Substitutions in an antibody Fv directed at a RelE/ParE family toxin

A lone tryptophan stands out among the glutamates and alanines of a mostly helical site on the target, a type II toxin-antitoxin system RelE/ParE family toxin from Pseudomonadota. Every structure and effect described here is a computational prediction, unconfirmed by experiment.

Target sequence: MFRLFVHADAEADLERLWDDKPEAAARIAALLEELEGNQDLLDRLTQHEFGSQSSADFHVSKWQALWKKGKDLWRLKVWALERRNLRYRVVYAFIPGKAHYYVLGIAPRTFDYDPSHELSQRILRAYQTL

Starting Fv: VH: EVQLVESGGGLVQPGGSLRLSCAASGFDLDVLRTHWVRQAPGKGLEWVGWIKMSSGSTDYADSVKGRFTISADTSKNTAYLQMNSLRAEDTAVYYCARIYLRHDYWGQGTLVTVSS VL: DIQMTQSPSSLSASVGDRVTITCRASQDFDRKLAWYQQKPGKAPKLLIYSASRLASGVPSRFSGSGSGTDFTLTISSLQPEDFATYYCQQKYNFRLTFGQGTKVEIK

Modelled complex:
């Protein structure tokens, strides 16, 4: 049975987003709540390119640079937010032995997924504690 | 600023019906579930049910299932609690709430008294 | 459903006292535990979320701890405005369950 957890770092990201763009924060929060209670949707979170058509609720992709280094890290975009030009990504890990997902950050549009970036390093440190 | 305001409370006889409203204002949190929570006089808090306004899906506590119905009018940003077959033990202050992590919004409550 | 048992059901305390309230769940859940303060005639006010995190504007004398099935709310030095009823609350499959409450009264 899959479970979803929100890491303290991601909670802090979401709290900052509530201050800046509360409508984006609320929609991300609502999606996370829906995922928590839906095993089929949770299973989709490791399916690269799930939801690629814009009629889906969200789109899943690998974080390729870290995935190639053996890190089971993923990105999720929310199509409702994309249509509003509120382009944030939910960044999460999957831990196969536990069947657990951990949301590790909410990345802004300007984040380039460079592994050397400070946000990438924060996410990696959180990942290593799982 | 986000506000939730309950209305529609009053005195009703056992077996009667009453509809409560939960009107929201401020920025749009209708993507979060709207919960109904009640508190009998001198007693603790009891969850009644929720609605996800975007989908219309609902869930209910066993104590009210089959008697209470939660609905919404998204154009008015309002959730409703239709209470039928009311019993004396349904006497309570009824709150609506929208809850996510530290973002916790409650109304001030509306009193329902079920008495002959 | 997860049952929540608070203890004590009431206590008497003086300003400056350290107060500890416990909440026990009938089964483990994902630490989605909150603590609320309620004063007569008012809606509940969130104090602690995710077992140990302070809500906005809540004084640091409040703290939460615990995991698994056992959770604690502590008030390190009770103030006059802290005389209220306290509830733990958990969320499981979007259903909410409250403890029965702990009334903190003036000694």
């Amino acid at each position: 049975m899959f479970r979803l957890f929100v890491h303290a770092d991601a909670e802090a990201d979401l709290e900052r987003l509530w201050d800046d763009k509360p409508e984006a924060a609320a929609r991300i929060a609502a999606l996370l709540e829906e995922l928590e209670g839906n095993q089929d949707l949770l299973d989709r979170l490791t399916q690269h390119e799930f939801g690629s058509q814009s009629s889906a609720d969200f789109h899943v992709s690998k974080w390729q640079a870290l995935w190639k280094k053996g890190k089971d890290l993923w990105r999720l975009k929310v199509w409702a937010l994309e249509r509003r030009n509120l382009r944030y990504r939910v960044v999460y890990a999957f831990i196969p032995g536990k069947a657990h997902y951990y949301v590790l950050g909410i990345a802004p549009r300007t984040f380039d997924y460079d592994p050397s970036h400070e946000l990438s390093q924060r996410i990696l440190r959180a990942y290593q504690t799982l | 600023e986000v506000q939730l305001v309950e209305s529609g409370g009053g005195l009703v006889q056992p077996g009667g019906s009453l509809r409560l409203s939960c009107a929201a204002s401020g920025f749009d949190l209708d993507v979060l579930r709207t919960h109904w929570v009640r508190q009998a006089p001198g007693k603790g808090l009891e969850w009644v049910g929720w609605i996800k306004m975007s989908s219309g899906s609902t869930d209910y506590a066993d104590s009210v299932k089959g008697r209470f119905t939660i609905s919404a009018d998204t154009s008015k940003n309002t959730a409703y609690l239709q209470m039928n077959s009311l019993r004396a033990e349904d006497t309570a202050v009824y709150y609506c709430a929208r809850i996510y992590l530290r973002h916790d919004y409650w109304g001030q409550g509306t009193l329902v008294t079920v008495s002959s | 459903d997860i049952q929540m048992t608070q203890s004590p059901s009431s206590l008497s305390a003086s300003v400056g006292d350290r107060v500890t309230i416990t909440c026990r769940a009938s089964q483990d859940f994902d630490r989605k535990l909150a603590w609320y303060q309620q004063k007569p005639g008012k809606a509940p006010k969130l104090l602690i979320y995710s077992a140990s995190r302070l809500a906005s504007g809540v004084p640091s004398r409040f703290s939460g701890s615990g995991s698994g099935t056992d959770f604690t709310l502590t008030i390190s030095s009770l103030q006059p405005e802290d005389f209220a009823t306290y509830y733990c609350q958990q969320k499981y499959n979007f259903r909410l369950t409250f403890g029965q409450g702990t009334k903190v009264e003036i000694k």

Numbering is sequential along each chain. The starting design, which is the first running best, places its heavy chain against target Glu15, Trp18 and the helix bearing Ala26 to Glu34. Its light chain reaches target Arg3, Glu11, Glu33 and Gly37.

Candidate 1. Heavy-chain R33N with light-chain Y49G/S50A is predicted to bind more weakly than the running best. Neutral, shorter asparagine in CDR-H1 gives up the salt bridge to target Glu33, and alanine in CDR-L2 cannot keep serine's hydrogen bond to target Glu11. The framework tyrosine's faint contacts also vanish. Leaving two carboxylates less well partnered probably contributes.

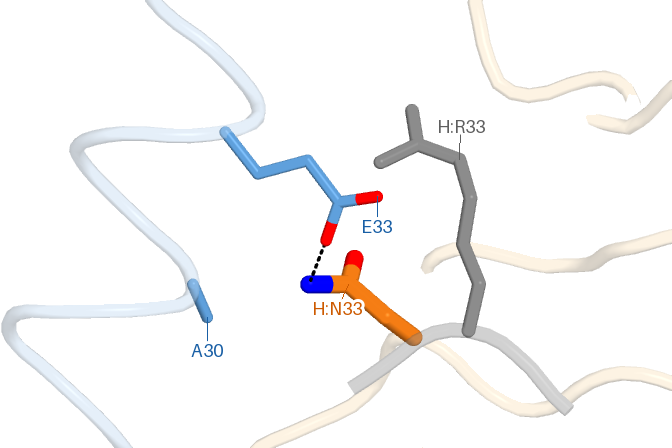
Heavy-chain R33N beside target Ala30 and Glu33, with the old side chain gray, the new one orange and target residues blue. Here and below, any dashes link polar atoms that lie close in one sampled model; some don't hold up in repeat predictions, and the text doesn't count them.

Candidate 2. Heavy-chain V31F with light-chain D30S is predicted to bind more weakly. In CDR-H1, phenylalanine covers the same target Ala26, Arg27 and Ala30 as valine, but nearby heavy-chain Leu32 loses target Ala30 and heavy-chain Arg33 loses its salt bridge. Serine in CDR-L1 drops the contact with target Arg3.

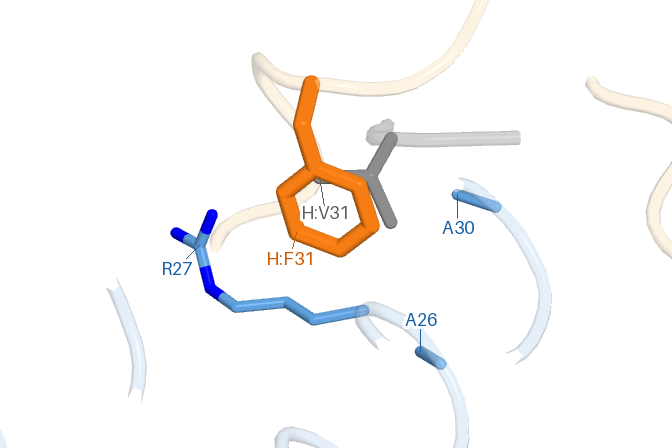
Heavy-chain V31F with target Ala26, Arg27 and Ala30.

Candidate 3. For heavy-chain R33K with light-chain D30T/R53Y, binding is predicted to be weaker. Lysine retains the charge yet only grazes target Glu33, and threonine leaves target Arg3. Tyrosine in CDR-L2 gives up arginine's packing against target Ala8 and its salt bridge to Glu11. Arginine's reach and broad charged tip may suit both glutamates better.

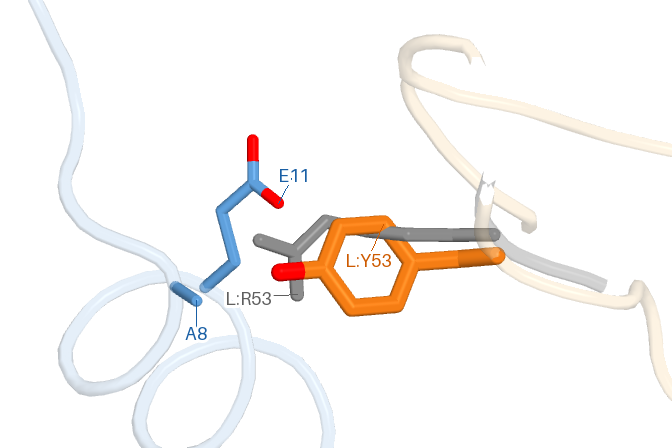
Light-chain R53Y with target Ala8 and Glu11.

Candidate 4. Heavy-chain I99Q/R102S with light-chain D30G leaves predicted binding about the same. In CDR-H3, position 99 stays marginal, while serine swaps a salt bridge to target Glu15 for a hydrogen bond. Glycine loses target Arg3. New packing of heavy-chain Leu101 against target Leu14 and Glu15 may compensate.

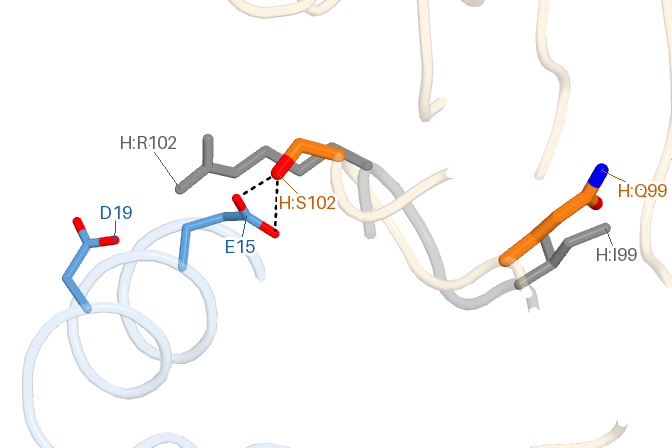
Heavy-chain I99Q/R102S with target Glu15 and Asp19.

Candidate 5. Heavy-chain D28G/R102K with light-chain D30R is predicted to bind more weakly. Glycine trims an already faint CDR-H1 contact, lysine pairs with target Asp19 as well as Glu15, and the new arginine rests on target Phe5 instead of Arg3. These contacts do not readily explain the decline.

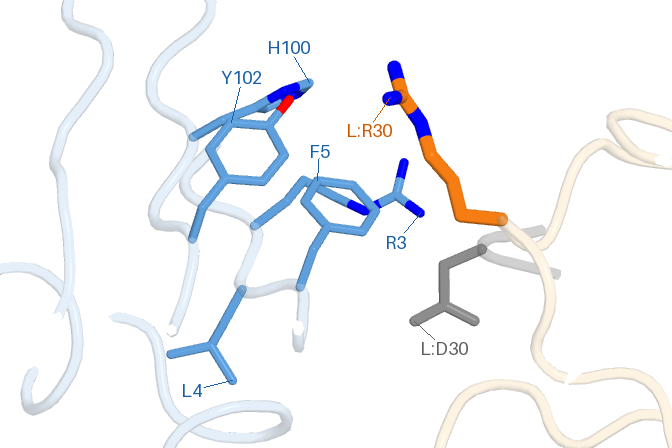
Light-chain D30R with target Arg3, Leu4, Phe5, His100 and Tyr102.

Candidate 6. Heavy-chain L32F/K52V with light-chain S50G is predicted to bind far more weakly. The original residues supply packing on target Ala30, a salt bridge from CDR-H2 to Glu34 and a hydrogen bond to Glu11, respectively. Neither valine nor glycine can make those side-chain bonds, but the candidate cannot be placed reliably, so the cause is uncertain.

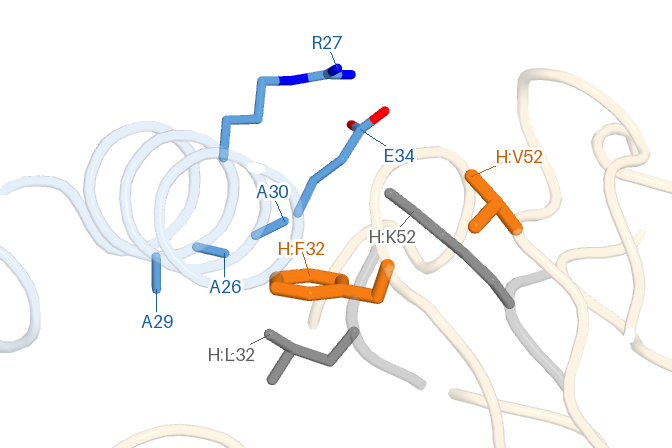
Heavy-chain L32F/K52V with target Ala26, Arg27, Ala29, Ala30 and Glu34.

Candidate 7. Heavy-chain V31Y/I99M with light-chain R31D is predicted to bind more tightly and becomes the running best. Tyrosine packs against target Arg27 and adds a hydrogen bond that valine cannot make. Methionine remains peripheral, while the CDR-L1 aspartate touches target Phe5, where arginine had no stable contact. Heavy-chain Tyr100 also gains target Leu32 and Glu36, although light-chain Lys91 loses its salt bridge to target Glu33. No single substitution can be credited.

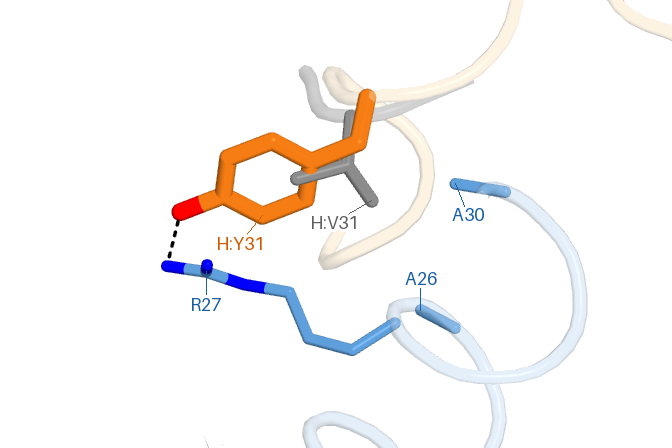
Heavy-chain V31Y with target Ala26, Arg27 and Ala30.

Candidate 8. With heavy-chain Y100G/L101I, the Fv is predicted to bind far more weakly than candidate 7. In CDR-H3, Tyr100 lies against target Ala29, Leu32, Glu33 and Glu36, hydrogen bonding to the last, while Leu101 covers target Val6 and Glu11. The candidate has no dependable binding geometry, plausibly because glycine removes the ring and loosens the loop.

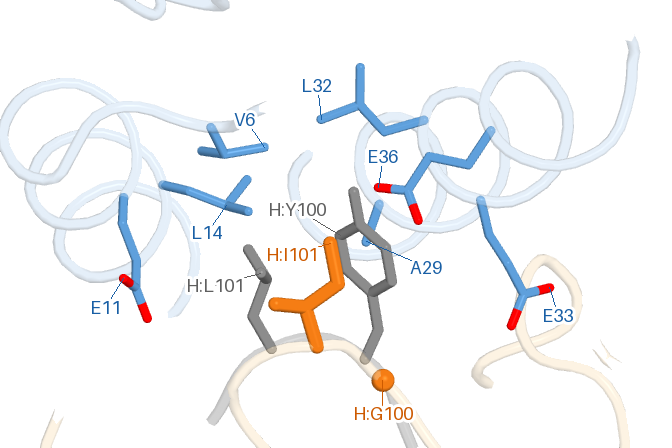
Heavy-chain Y100G/L101I laid onto the earlier pose, with target Val6, Glu11, Ala29, Leu32, Glu33 and Glu36.

Candidate 9. Heavy-chain Y100F with light-chain D28P/D30K is predicted to bind much more weakly. The pose shifts, and the ring, lacking its hydroxyl, leaves target Glu36 for Leu14 and Trp18. In CDR-L1, proline loses a faint contact with target Arg3, and lysine forfeits the salt bridge that Asp30 makes to it in the running best. Either lost polar bond could help hold the pose.

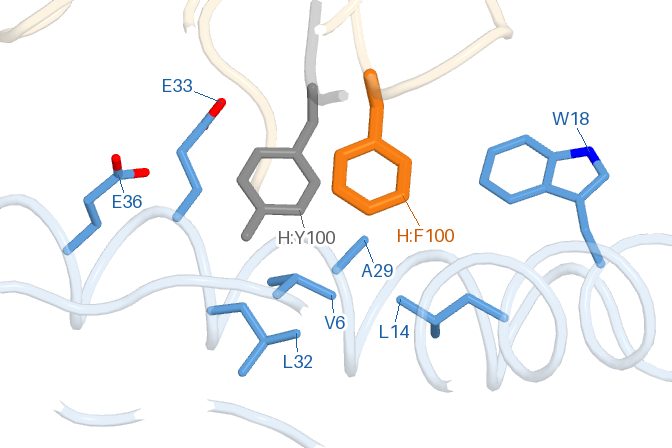
Heavy-chain Y100F with target Leu14, Trp18, Ala29 and Glu36.

Candidate 10. Predicted binding is essentially unchanged by heavy-chain Y31L with light-chain D31N. Leucine trades the hydrogen bond to target Arg27 for packing across Ala26, Arg27 and Ala30, and asparagine leaves target Phe5. Heavy-chain Tyr100 loses its bond to target Glu36, while heavy-chain Arg102 gains a salt bridge to target Glu15. Neither tyrosine's hydrogen bond therefore appears indispensable.

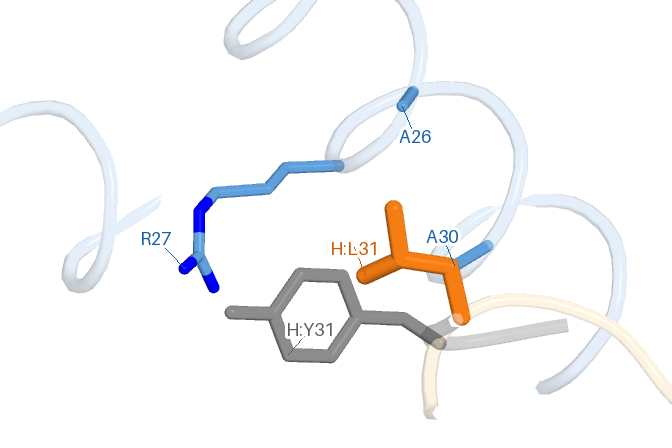
Heavy-chain Y31L with target Ala26, Arg27 and Ala30.

Candidate 11. Heavy-chain R102S with light-chain D30G is predicted to bind far more weakly. Salt bridges to target Glu11 and Arg3 both disappear, leaving serine hydrogen bonded to target Glu15. Candidate 4 tolerates the same pair alongside heavy-chain I99Q, perhaps because the starting design has neither of these bridges to lose.

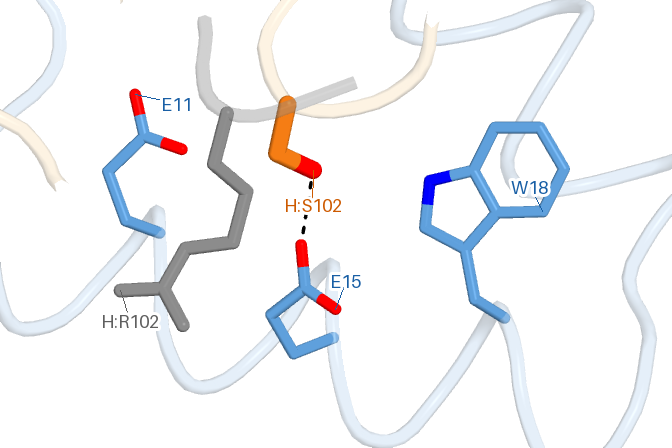
Heavy-chain R102S with target Glu11, Glu15 and Trp18.

Candidate 12. Heavy-chain H103R with light-chain Y92D is predicted to bind more tightly, replacing candidate 7 as the running best. In CDR-H3, arginine turns histidine's hydrogen bond to target Glu15 into a salt bridge and still packs on Trp18, a plausible fit for a long cation between an acid and a ring. The CDR-L3 aspartate abandons tyrosine's contacts with target Arg3. Light-chain Asp30 loses its salt bridge there too, but light-chain Phe29 gains a backbone hydrogen bond.

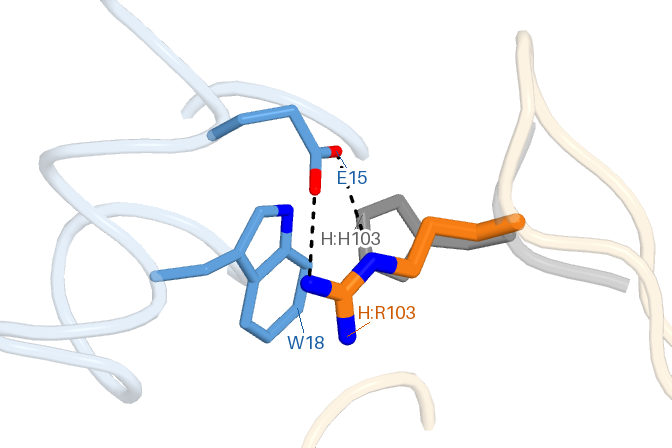
Heavy-chain H103R with target Glu15 and Trp18.

Candidate 13. Heavy-chain L101T with light-chain D30H/R53H is predicted to bind far more weakly than candidate 12. In a shifted pose, threonine leaves target Val6 and Glu11, and light-chain His53 keeps none of arginine's contacts with the Val6 backbone, Ala8 or Glu11. Light-chain His30 reaches target Met1 and hydrogen bonds to Arg3, apparently too little to compensate.

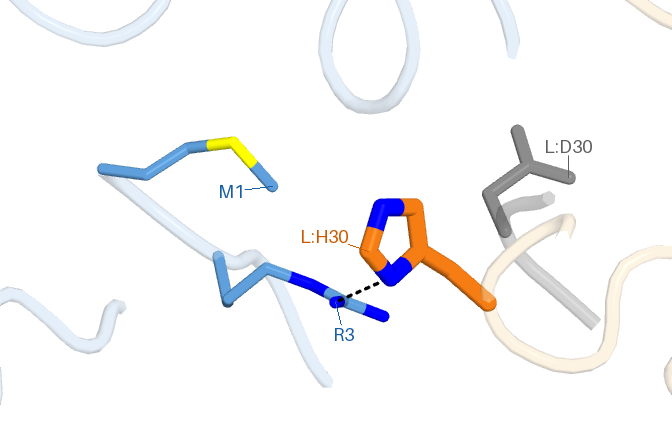
Light-chain D30H with target Met1 and Arg3, the old binder laid onto the new pose.

Candidate 14. Light-chain K32Y/R53I is predicted to bind much more weakly. In the running best, these CDR-L1 and CDR-L2 cations hydrogen bond to the target's strand backbone, at Leu4 and Val6, and pair with Glu36 and Glu11, respectively. Uncharged replacements cannot do both jobs, which may explain why no reliable pose emerges.

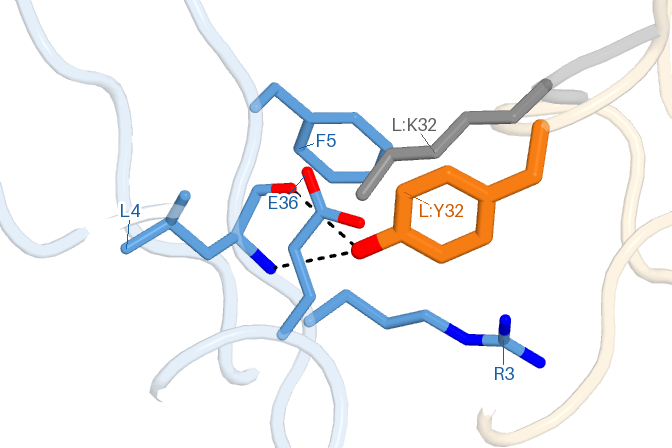
Light-chain K32Y with target Arg3, Leu4, Phe5 and Glu36.

Candidate 15. Heavy-chain L101M with light-chain F94M is predicted to bind about equally well. Heavy-chain Met101 preserves leucine's packing on target Val6 and Glu11. The CDR-L3 methionine keeps target Glu33 but loses Glu36 and Gly37, and light-chain Lys32 loses its salt bridge. Flexible hydrophobic side chains seem acceptable at both positions.

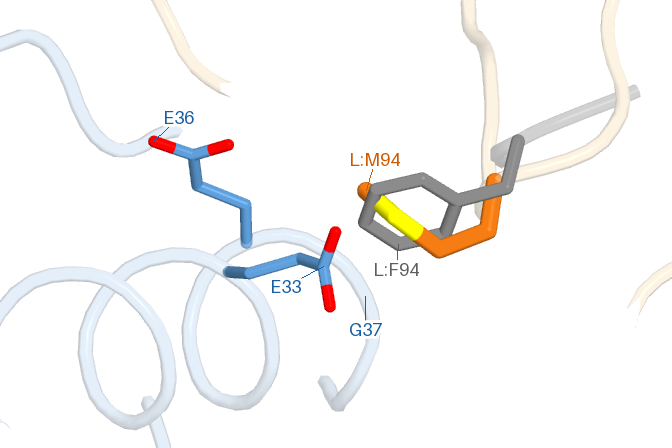
Light-chain F94M with target Glu33, Glu36 and Gly37.

Candidate 16. Far weaker binding is predicted for heavy-chain L32V/Y100L/L101V. The pose shifts: Val32 loses target Glu33, Leu100 moves from target Ala29, Glu33 and Glu36 to Trp18, and Val101 exchanges target Val6 and Glu11 for Ala29. The smaller side chains probably cannot fill the original interface.

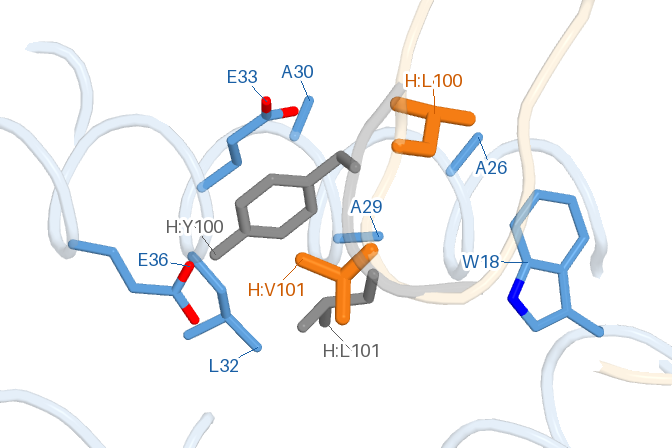
Heavy-chain Y100L/L101V with target Trp18, Ala29, Glu33 and Glu36, the old binder laid onto the new pose.

Candidate 17. Heavy-chain R102I with light-chain K32N/R53N is predicted to bind far more weakly. The Fv adopts a different pose, lacking these residues' salt bridges to target Glu11 and Glu36. Isoleucine packs on target Leu14, Glu15 and Trp18, and light-chain Asn53 retains the Val6 backbone bond, but neither appears to replace the lost charge.

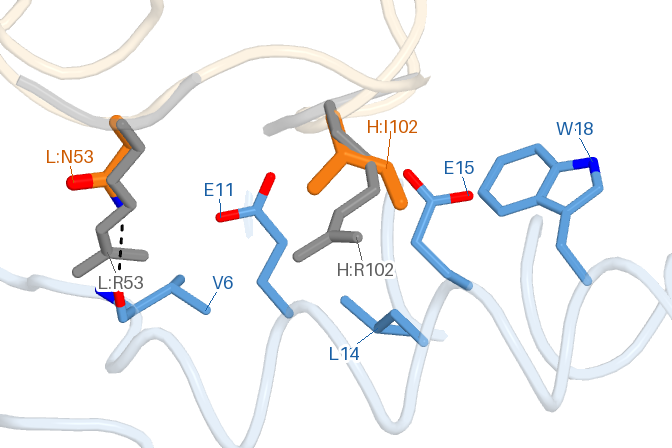
Heavy-chain R102I and light-chain R53N with target Val6, Glu11, Leu14, Glu15 and Trp18, the old binder laid onto the new pose.

The best design overall is candidate 12, carrying heavy-chain V31Y/I99M/H103R and light-chain R31D/Y92D. Its interface is modelled with confidence, and it is predicted to bind far more tightly than the starting design.

Final Fv: VH: EVQLVESGGGLVQPGGSLRLSCAASGFDLDYLRTHWVRQAPGKGLEWVGWIKMSSGSTDYADSVKGRFTISADTSKNTAYLQMNSLRAEDTAVYYCARMYLRRDYWGQGTLVTVSS VL: DIQMTQSPSSLSASVGDRVTITCRASQDFDDKLAWYQQKPGKAPKLLIYSASRLASGVPSRFSGSGSGTDFTLTISSLQPEDFATYYCQQKDNFRLTFGQGTKVEIK

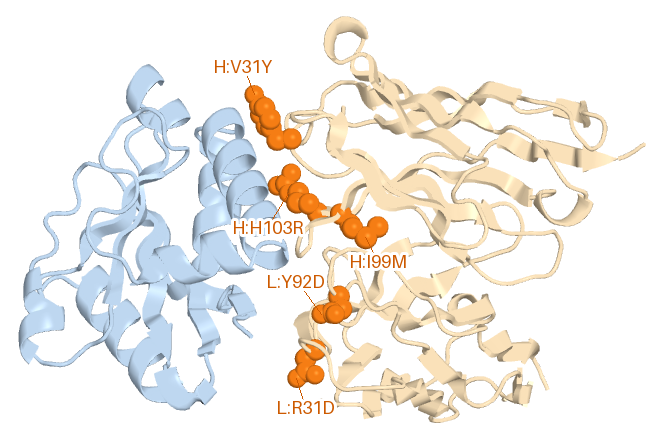
The final complex, with the target pale blue, the binder pale orange and side chains that differ from the start as orange spheres.

Because substitutions always come in groups, preferences at single positions are inferences. The predictions favor long cations facing the target's glutamates: heavy-chain Arg102 and light-chain Arg53 at Glu11, heavy-chain Arg103 at Glu15 and Trp18, heavy-chain Arg33 and Lys52 at Glu33 and Glu34, and light-chain Lys32 at Glu36. Both light-chain cations also hold the target's strand backbone. For packing, the predictions favor heavy-chain Tyr100 against target Ala29 and Glu33, leucine or methionine at heavy-chain 101 against target Val6, and tyrosine or leucine at heavy-chain 31 against target Arg27. They disfavor stripping charge from the glutamates' partners, replacing heavy-chain Tyr100, putting a beta-branched residue at heavy-chain 101, or placing a cation at light-chain 30 beside target Arg3.